The target is a DUF1462 family protein from Ignavibacteria, or possibly one domain of it. Its site combines loop, strand and helical surface, with exposed nonpolar side chains among charged ones.

Target sequence: MQSKIKLQIFGMPIAACDENKTWRAASNMVFRKITDKFGSIVECEYIELYSPESFSHSEVMKLLKENNEKPPYIFINNELVKSNGKLSERVIITEIEKVFLINTKGNT

The starting binder is an antibody Fv: VH: DVKLQESGGGLVQPGGSLKLSCAASGFTFSLYWMSWVRQTPEKRLEWVAYIYSDGSKTYYPDTVKGRFTISRDNAKNTLYLQMNSLKEDTAMYYCARLPFGIVDNSNKAVWGAGTTVTVSS VL: DIQMTQSPSSLSASLGGKVTITCKASQDIINILAWYQHKPGKGPRLLIHYASNLAPGIPSRFSGSGSGRDYSFSISNLEPEDIATYYCLQQAGFWTFGGGTKLEIK

The two are predicted to dock like this:
């Protein structure tokens, strides 16, 4: 039985850059495509930065403090894989597939 | 340009109720969190409530939780505050769009001029 | 809740002078601190965000600094229009304001 993969996107509580939608709405569009491709083995979550839900994520709060990496932040299995710029399902799919490759090799 | 205008303040007896409104213009209201902040007679500023851009989540400090309800109508570009069981709630109430992160002309702080609520017997 | 202790509660200073106001948080607020100016009959005006960044259109005689729990705000070359009450705001948790500082110019 293969372990579930956790995909988390942390976005600003404002309009997405150059779009007529929120970062939450943009993230949910990406999540639909991820779920279509991988099913329930990838668990998707959007967390609004500066919300109560975000305060318990110490690595994210560190990123905000340091201000070297700009949101949105994309985490896969608690590791930052992408920040800044527009959300790209192609980039996210590639990073998820790397996790599958590592998991299958590690089981061999 | 970007403008917030509160209304609905007034004199109310203890235990009474009042509903505040805030008309927003000059920006796409449905893309922003909105909040209510009040200034007490002692000149302290206190956060009262905030609401997600889509209305899906609301947050309150313990001092007003259970008595106050923030809501929004994105089709009317209007923010509301329903205040019940009024007691030590005399203040100037401000509607606010408070920014997070980078502040520029498209993401600046916007406050209304406020509306006064007086709770008096 | 994160408590903000703002000092002093009032200030009196001369035109052209400099004043400094401090805010101390009960825990690390990771530079998520703003400074607001408030004048009667108007909504508050954002001056500084992220502890040290000037908001658009704010003159450079306003400045902010600090980190962790300890933050400072200064006004140089004081002008008559600087008569106001000033507040810090933390947004690293449920929002809390400092108690305010009333500035008078003699």
């Amino acid at each position: 039985m293969q372990s579930k993969i956790k995909l988390q996107i942390f976005g600003m509580p404002i309009a997405a850059c150059d779009e007529n939608k929120t970062w939450r709405a943009a993230s949910n569009m990406v999540f639909r495509k991820i779920t279509d491709k991988f099913g329930s083995i990838v668990e998707c979550e959007y967390i609004e930065l500066y919300s109560p839900e975000s305060f318990s994520h110490s690595e994210v709060m560190k990123l905000l403090k340091e201000n070297n990496e700009k949101p949105p932040y994309i985490f896969i299995n608690n590791e930052l894989v992408k920040s800044n710029g527009k959300l790209s399902e192609r980039v996210i799919i590639t990073e998820i597939e790397k996790v599958f490759l590592i998991n299958t090799k590690g089981n061999t | 340009d970007v403008k917030l205008q509160e209304s609905g303040g007034g004199l109310v007896q203890p235990g009474g109720s009042l509903k505040l409104s805030c008309a927003a213009s000059g920006f796409t209201f449905s893309l922003y969190w909105m909040s209510w902040v009040r200034q007490t007679p002692e000149k302290r500023l206190e956060w009262v409530a905030y609401i997600y851009s889509d209305g899906s989540k609301t947050y309150y400090p313990d001092t007003v939780k259970g008595r106050f309800t923030i809501s929004r109508d994105n089709a009317k570009n209007t923010l509301y505050l329903q205040m019940n069981s009024l007691k030590e709630d005399t203040a100037m109430y401000y509607c606010a769009r408070l920014p997070f992160g980078i502040v520029d002309n498209s993401n600046k702080a916007v406050w209304g001029a406020g509306t006064t609520v007086t709770v008096s017997s | 809740d994160i408590q903000m202790t703002q000092s002093p509660s009032s200030l009196s200073a001369s035109l052209g002078g400099k004043v400094t106001i401090t805010c101390k948080a009960s825990q690390d607020i990771i530079n998520i601190l703003a400074w607001y100016q408030h004048k009667p009959g108007k909504g508050p005006r954002l001056l500084i965000h992220y502890a040290s960044n000037l908001a658009p259109g704010i003159p450079s005689r306003f400045s902010g600094s600090g980190s962790g729990r300890d933050y400072s705000f200064s006004i140089s070359n004081l002008e008559p229009e600087d008569i106001a009450t000033y507040y810090c705001l933390q947004q690293a948790g449920f929002w809390t304001f400092g108690g305010g500082t009333k500035l008078e110019i003699k």

Numbering is sequential along each chain. All structures and binding effects described here are computed, and none is measured. Each variant is built on, and compared with, the working design, meaning the best one so far.

One would expect the light-chain Ala92Leu variant to bind more tightly than the starting design. In CDR-L3, alanine only grazes the target's helical residues Phe55 and Met61, whereas leucine rests against both. The longer side chain probably buries more of this nonpolar patch. Leu92 enters the working design.

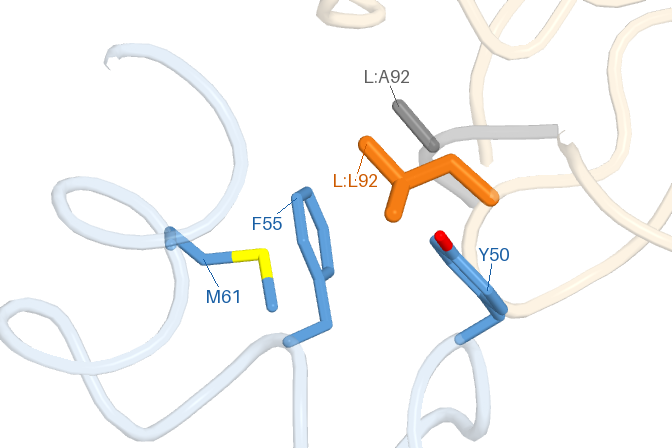
Light-chain Ala92Leu beside target Tyr50, Phe55 and Met61, with the old side chain gray, the new one orange and target residues blue. The close-ups each come from a single predicted structure, whose polar contacts are dashed; the text counts only contacts that most of the models share.

In silico, heavy-chain Ile102Arg should leave affinity about the same. This CDR-H3 isoleucine has no lasting contact with the target, and arginine merely brings a positive charge near the target's Lys70. Any repulsion appears mild, and Ile102 stays.

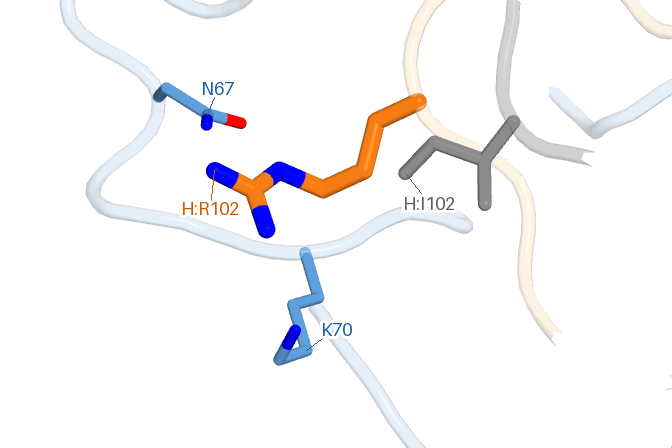
Heavy-chain Ile102Arg with target Asn67 and Lys70.

Heavy-chain Leu31Glu presumably makes the binder far inferior to the working design. Leucine in CDR-H1 lies against the target's Lys21 and Thr22, while glutamate keeps only Thr22 and forms no salt bridge with the lysine. Nonpolar contact seems to be worth more here than an opposite charge. Leu31 is retained.

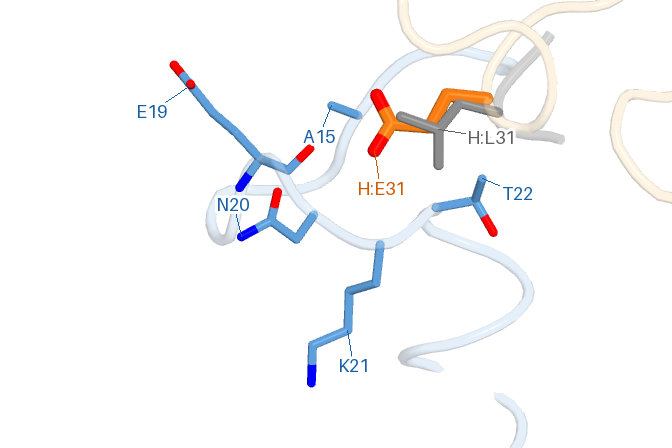
Heavy-chain Leu31Glu with target Ala15, Glu19, Asn20, Lys21 and Thr22.

Following heavy-chain Asp54Ser, predicted binding is reduced. The CDR-H2 aspartate forms a salt bridge with the target's Arg24, but neutral serine holds no contact. Elsewhere, heavy-chain Tyr32 gains target Ile14 and heavy-chain Leu31 loses target Lys21. The missing charge pair is the likeliest cause, and Asp54 stays.

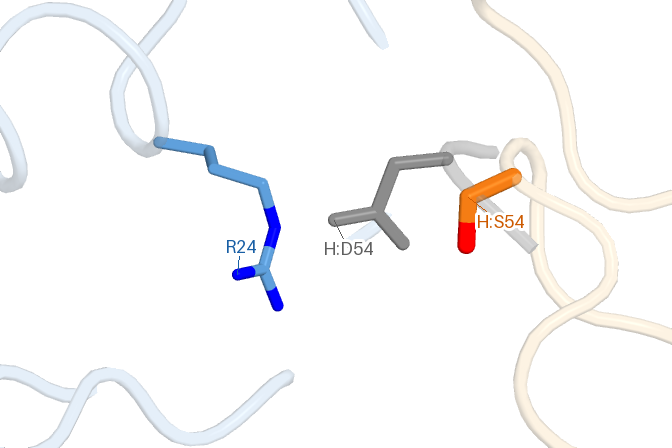
Heavy-chain Asp54Ser with target Arg24.

The light-chain Ile32Asn variant is expected to bind much more weakly. Both side chains touch the target's Tyr50 from CDR-L1, but a polar amide is probably a poorer partner for the ring. In the heavy chain, Tyr50 gains target Pro52, while Leu31 and Tyr52 lose target Lys21 and Glu48, respectively. The mutation is dropped.

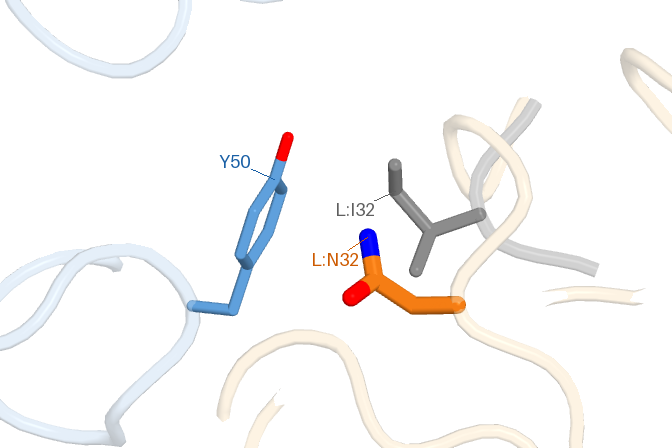
Light-chain Ile32Asn with target Tyr50.

In silico, light-chain Ile32Phe should lower affinity sharply. Isoleucine sits against the target's Tyr50, but with phenylalanine the complex cannot be modelled reliably. Being nonpolar is apparently not enough, and the ring may be too bulky. Ile32 remains.

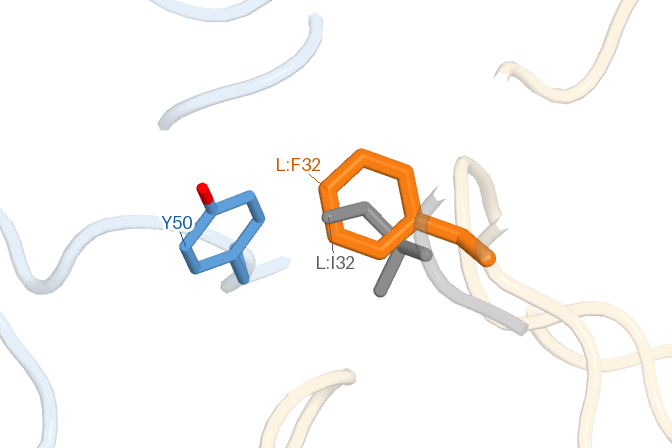
Light-chain Ile32Phe with target Tyr50.

Light-chain Gly93Trp presumably yields a weaker binder than the working design. This CDR-L3 glycine makes a backbone-to-backbone hydrogen bond with the target's Tyr50. Tryptophan instead contacts target Pro52 and Phe55, and light-chain Phe94 loses its hold on Pro52. The large ring seems to displace more than it adds, so Gly93 is kept.

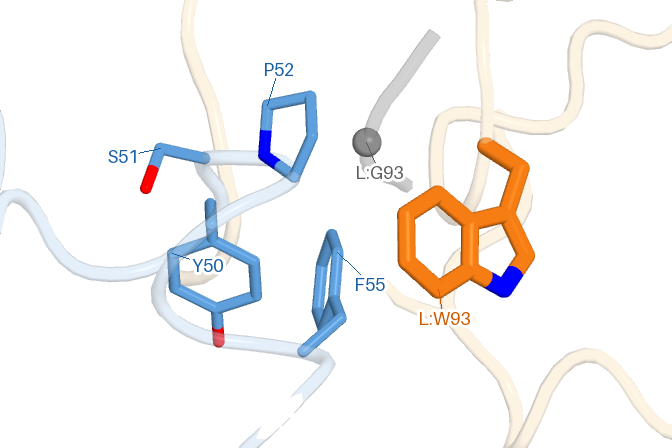
Light-chain Gly93Trp with target Tyr50, Ser51, Pro52 and Phe55.

With light-chain Ile32Val, computed binding is essentially unaltered. Valine preserves the contact with the target's Tyr50, probably because it shares isoleucine's branched, nonpolar shape. Heavy-chain Lys57 comes near the like-charged target Arg24, and heavy-chain Leu31 leaves target Thr22. The working design keeps isoleucine.

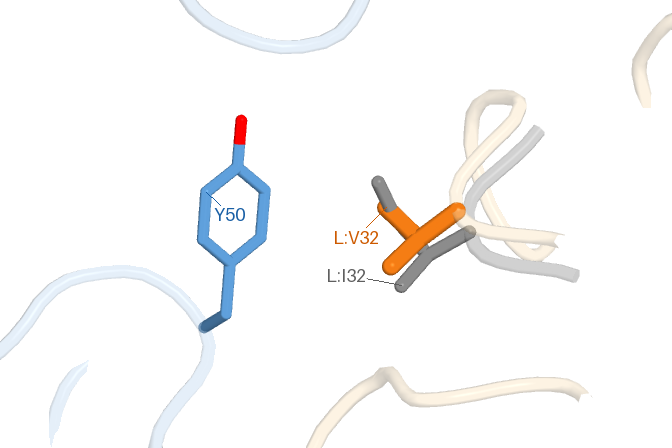
Light-chain Ile32Val with target Tyr50.

One would expect heavy-chain Tyr50Leu to bind more weakly. This CDR-H2 tyrosine only brushes the target's Tyr50, Ser51 and Pro52, whereas leucine settles against Pro52. Its heavy-chain neighbors rearrange: Trp33 gains a hydrogen bond to target Glu48 but loses Pro13, Tyr52 loses Glu48, and Leu31 trades Lys21 for Glu19. The tyrosine may help position those neighbors, and it stays.

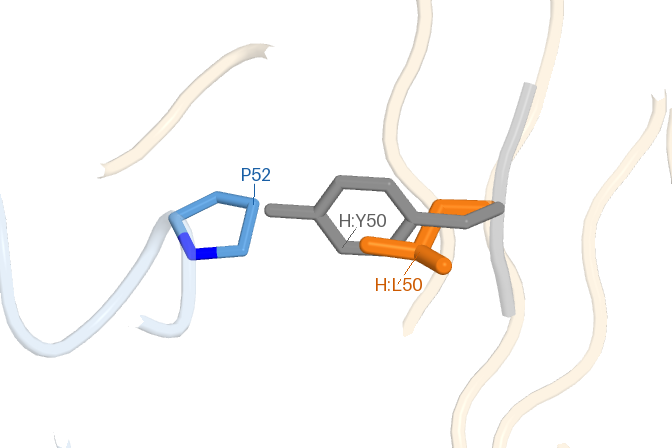
Heavy-chain Tyr50Leu with target Pro52, the old binder laid onto the new pose.

In silico, light-chain Ile32Lys should greatly lower affinity. Replacing the isoleucine beside the target's Tyr50 with a long, charged side chain leaves no dependable model of the complex. Together with asparagine, phenylalanine and valine, this suggests that the position needs both compactness and hydrophobicity. Lysine is not adopted.

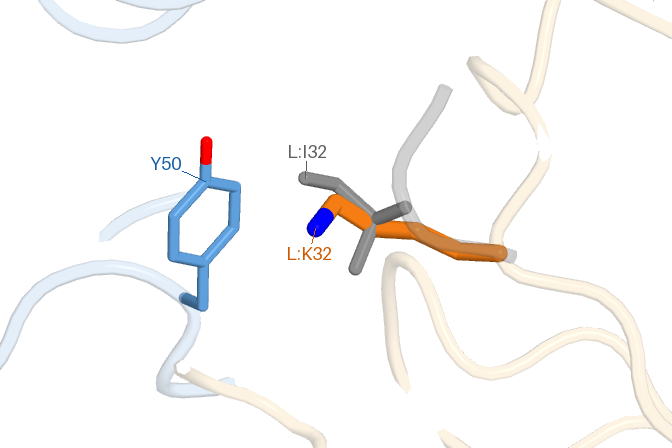
Light-chain Ile32Lys with target Tyr50.

Heavy-chain Trp33Tyr presumably leaves the binder inferior to the working design. Tryptophan in CDR-H1 spans the target's Pro13, Glu48 and Ser51. Tyrosine keeps the first two and hydrogen-bonds to Glu48, but loses Ser51. The broader indole probably covers this surface better, and Trp33 is retained.

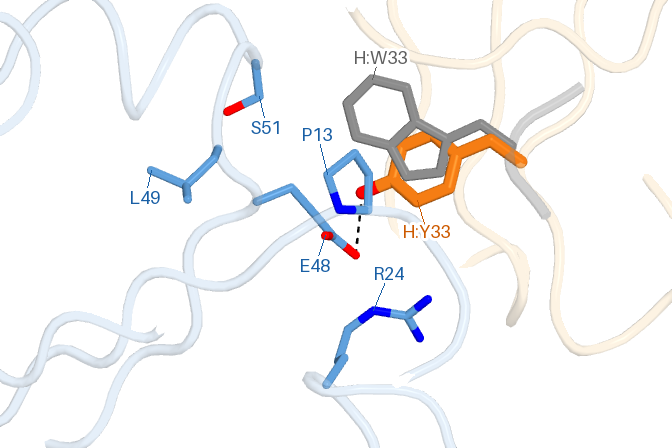
Heavy-chain Trp33Tyr with target Pro13, Arg24, Glu48, Leu49 and Ser51.

Following light-chain Leu92Phe, predicted binding is enhanced. Leucine contacts the target's Phe55 and Met61, while phenylalanine reaches Tyr50, Met61 and Lys65, and the pose shifts. In the heavy chain, Trp33 leaves target Pro13 for Pro52 and Glu53, Tyr50 gains Pro52, and Leu31 loses Lys21 and Thr22. The larger nonpolar side chain plausibly helps, though the new pose may contribute too. Phe92 joins the working design.

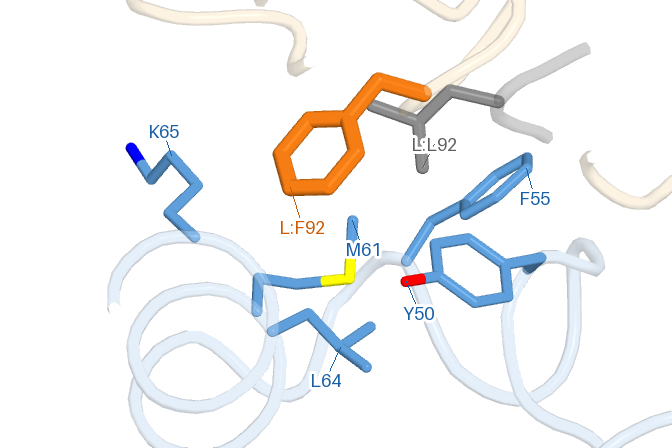
Light-chain Leu92Phe with target Tyr50, Phe55, Met61, Leu64 and Lys65.

The heavy-chain Asn105Asp variant is expected to bind far more weakly. This CDR-H3 asparagine has no persistent target contact, yet with aspartate the binder's placement becomes uncertain. The contacts do not explain the loss, and Asn105 stays.

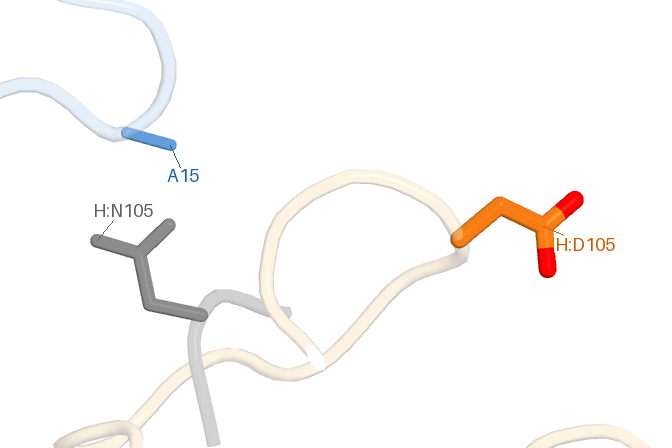
Heavy-chain Asn105Asp with target Ala15, the variant laid onto the earlier design's pose.

In silico, heavy-chain Gly101Leu should cut affinity severely. In the current pose, this CDR-H3 glycine hydrogen-bonds through its backbone to that of the target's Tyr50. Leucine gives no trustworthy arrangement, perhaps because its side chain obstructs that close approach or alters the loop's shape. Glycine is kept.

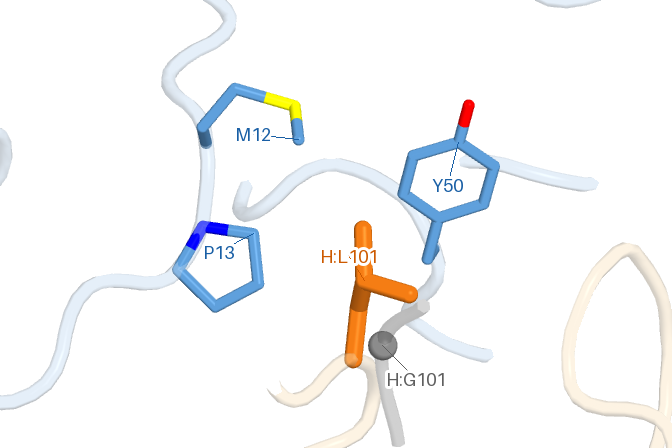
Heavy-chain Gly101Leu with target Met12, Pro13 and Tyr50.

Heavy-chain Asn105Ser presumably makes a much poorer binder than the working design. Neither residue engages the target consistently, so contacts again offer no explanation. Since neutral serine and charged aspartate both fare badly, asparagine may support the conformation of CDR-H3. It remains in place.

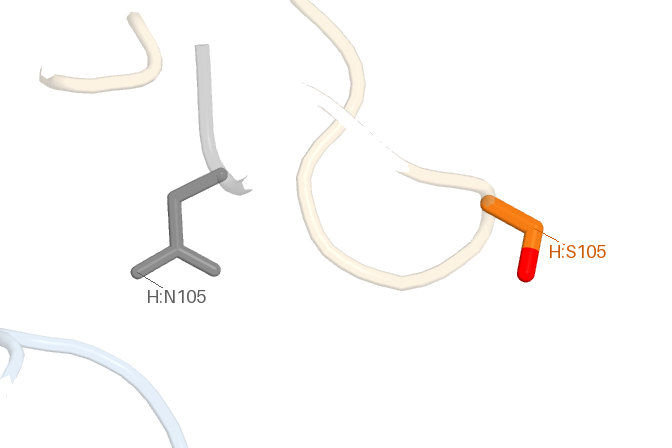
Heavy-chain Asn105Ser, the old binder laid onto the new pose, with no target residue close enough to draw.

With light-chain Ile30Gln, modelled binding is greatly reduced. The CDR-L1 isoleucine lies against the target's Tyr50 and Lys65, whereas the glutamine variant cannot be positioned with confidence. A polar group probably suits the aromatic ring and the lysine's hydrocarbon stem poorly. Ile30 is retained.

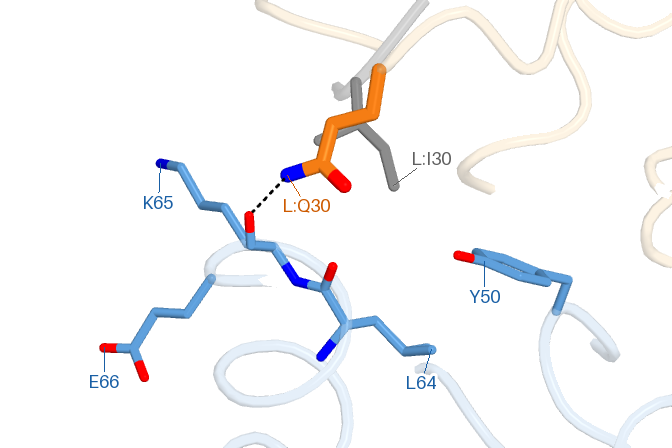
Light-chain Ile30Gln with target Tyr50, Leu64, Lys65 and Glu66.

The best design overall carries just light-chain Ala92Phe, reached by way of leucine. It is predicted to bind far better than the starting design, although its modelled interface is only moderately certain.

Final sequence: VH: DVKLQESGGGLVQPGGSLKLSCAASGFTFSLYWMSWVRQTPEKRLEWVAYIYSDGSKTYYPDTVKGRFTISRDNAKNTLYLQMNSLKEDTAMYYCARLPFGIVDNSNKAVWGAGTTVTVSS VL: DIQMTQSPSSLSASLGGKVTITCKASQDIINILAWYQHKPGKGPRLLIHYASNLAPGIPSRFSGSGSGRDYSFSISNLEPEDIATYYCLQQFGFWTFGGGTKLEIK

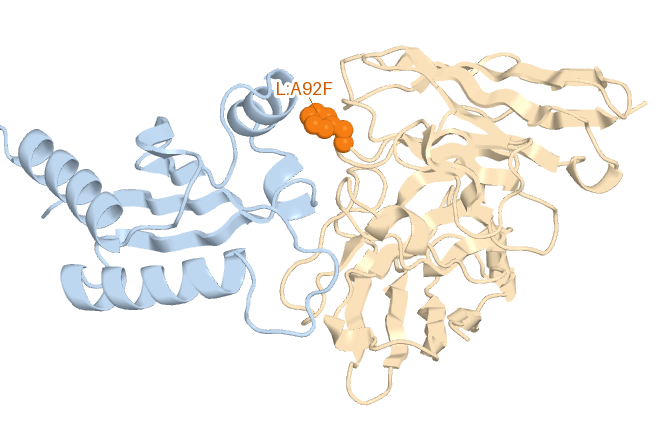
The whole final complex, with the target pale blue, the binder pale orange and the side chain changed by light-chain Ala92Phe as orange spheres.

The predictions favor a binder that surrounds the target's Tyr50 and covers nearby Pro52, Phe55, Met61 and Lys65 with nonpolar side chains. In the light chain, this means phenylalanine at 92, isoleucine at 30 and isoleucine or valine at 32, with Phe94 against target Phe55. In the heavy chain, the preferred Trp33 and Tyr50 join Tyr59 and Phe100 around target Pro52. At the edges, heavy-chain Tyr52, heavy-chain Lys57 and light-chain Gln27 make polar contacts with target Arg24, Glu53 and Lys65, respectively.

The predictions also favor keeping heavy-chain Leu31 nonpolar and Asp54 acidic, although both were tested only before the pose shifted. They argue against polar side chains at light-chain 30 and 32, an aromatic ring at light-chain 32, and bulk in place of light-chain Gly93 or heavy-chain Gly101, each of which meets the target's Tyr50 backbone in one of the poses. Heavy-chain Asn105 is best left alone too, even though it makes no lasting contact with the target.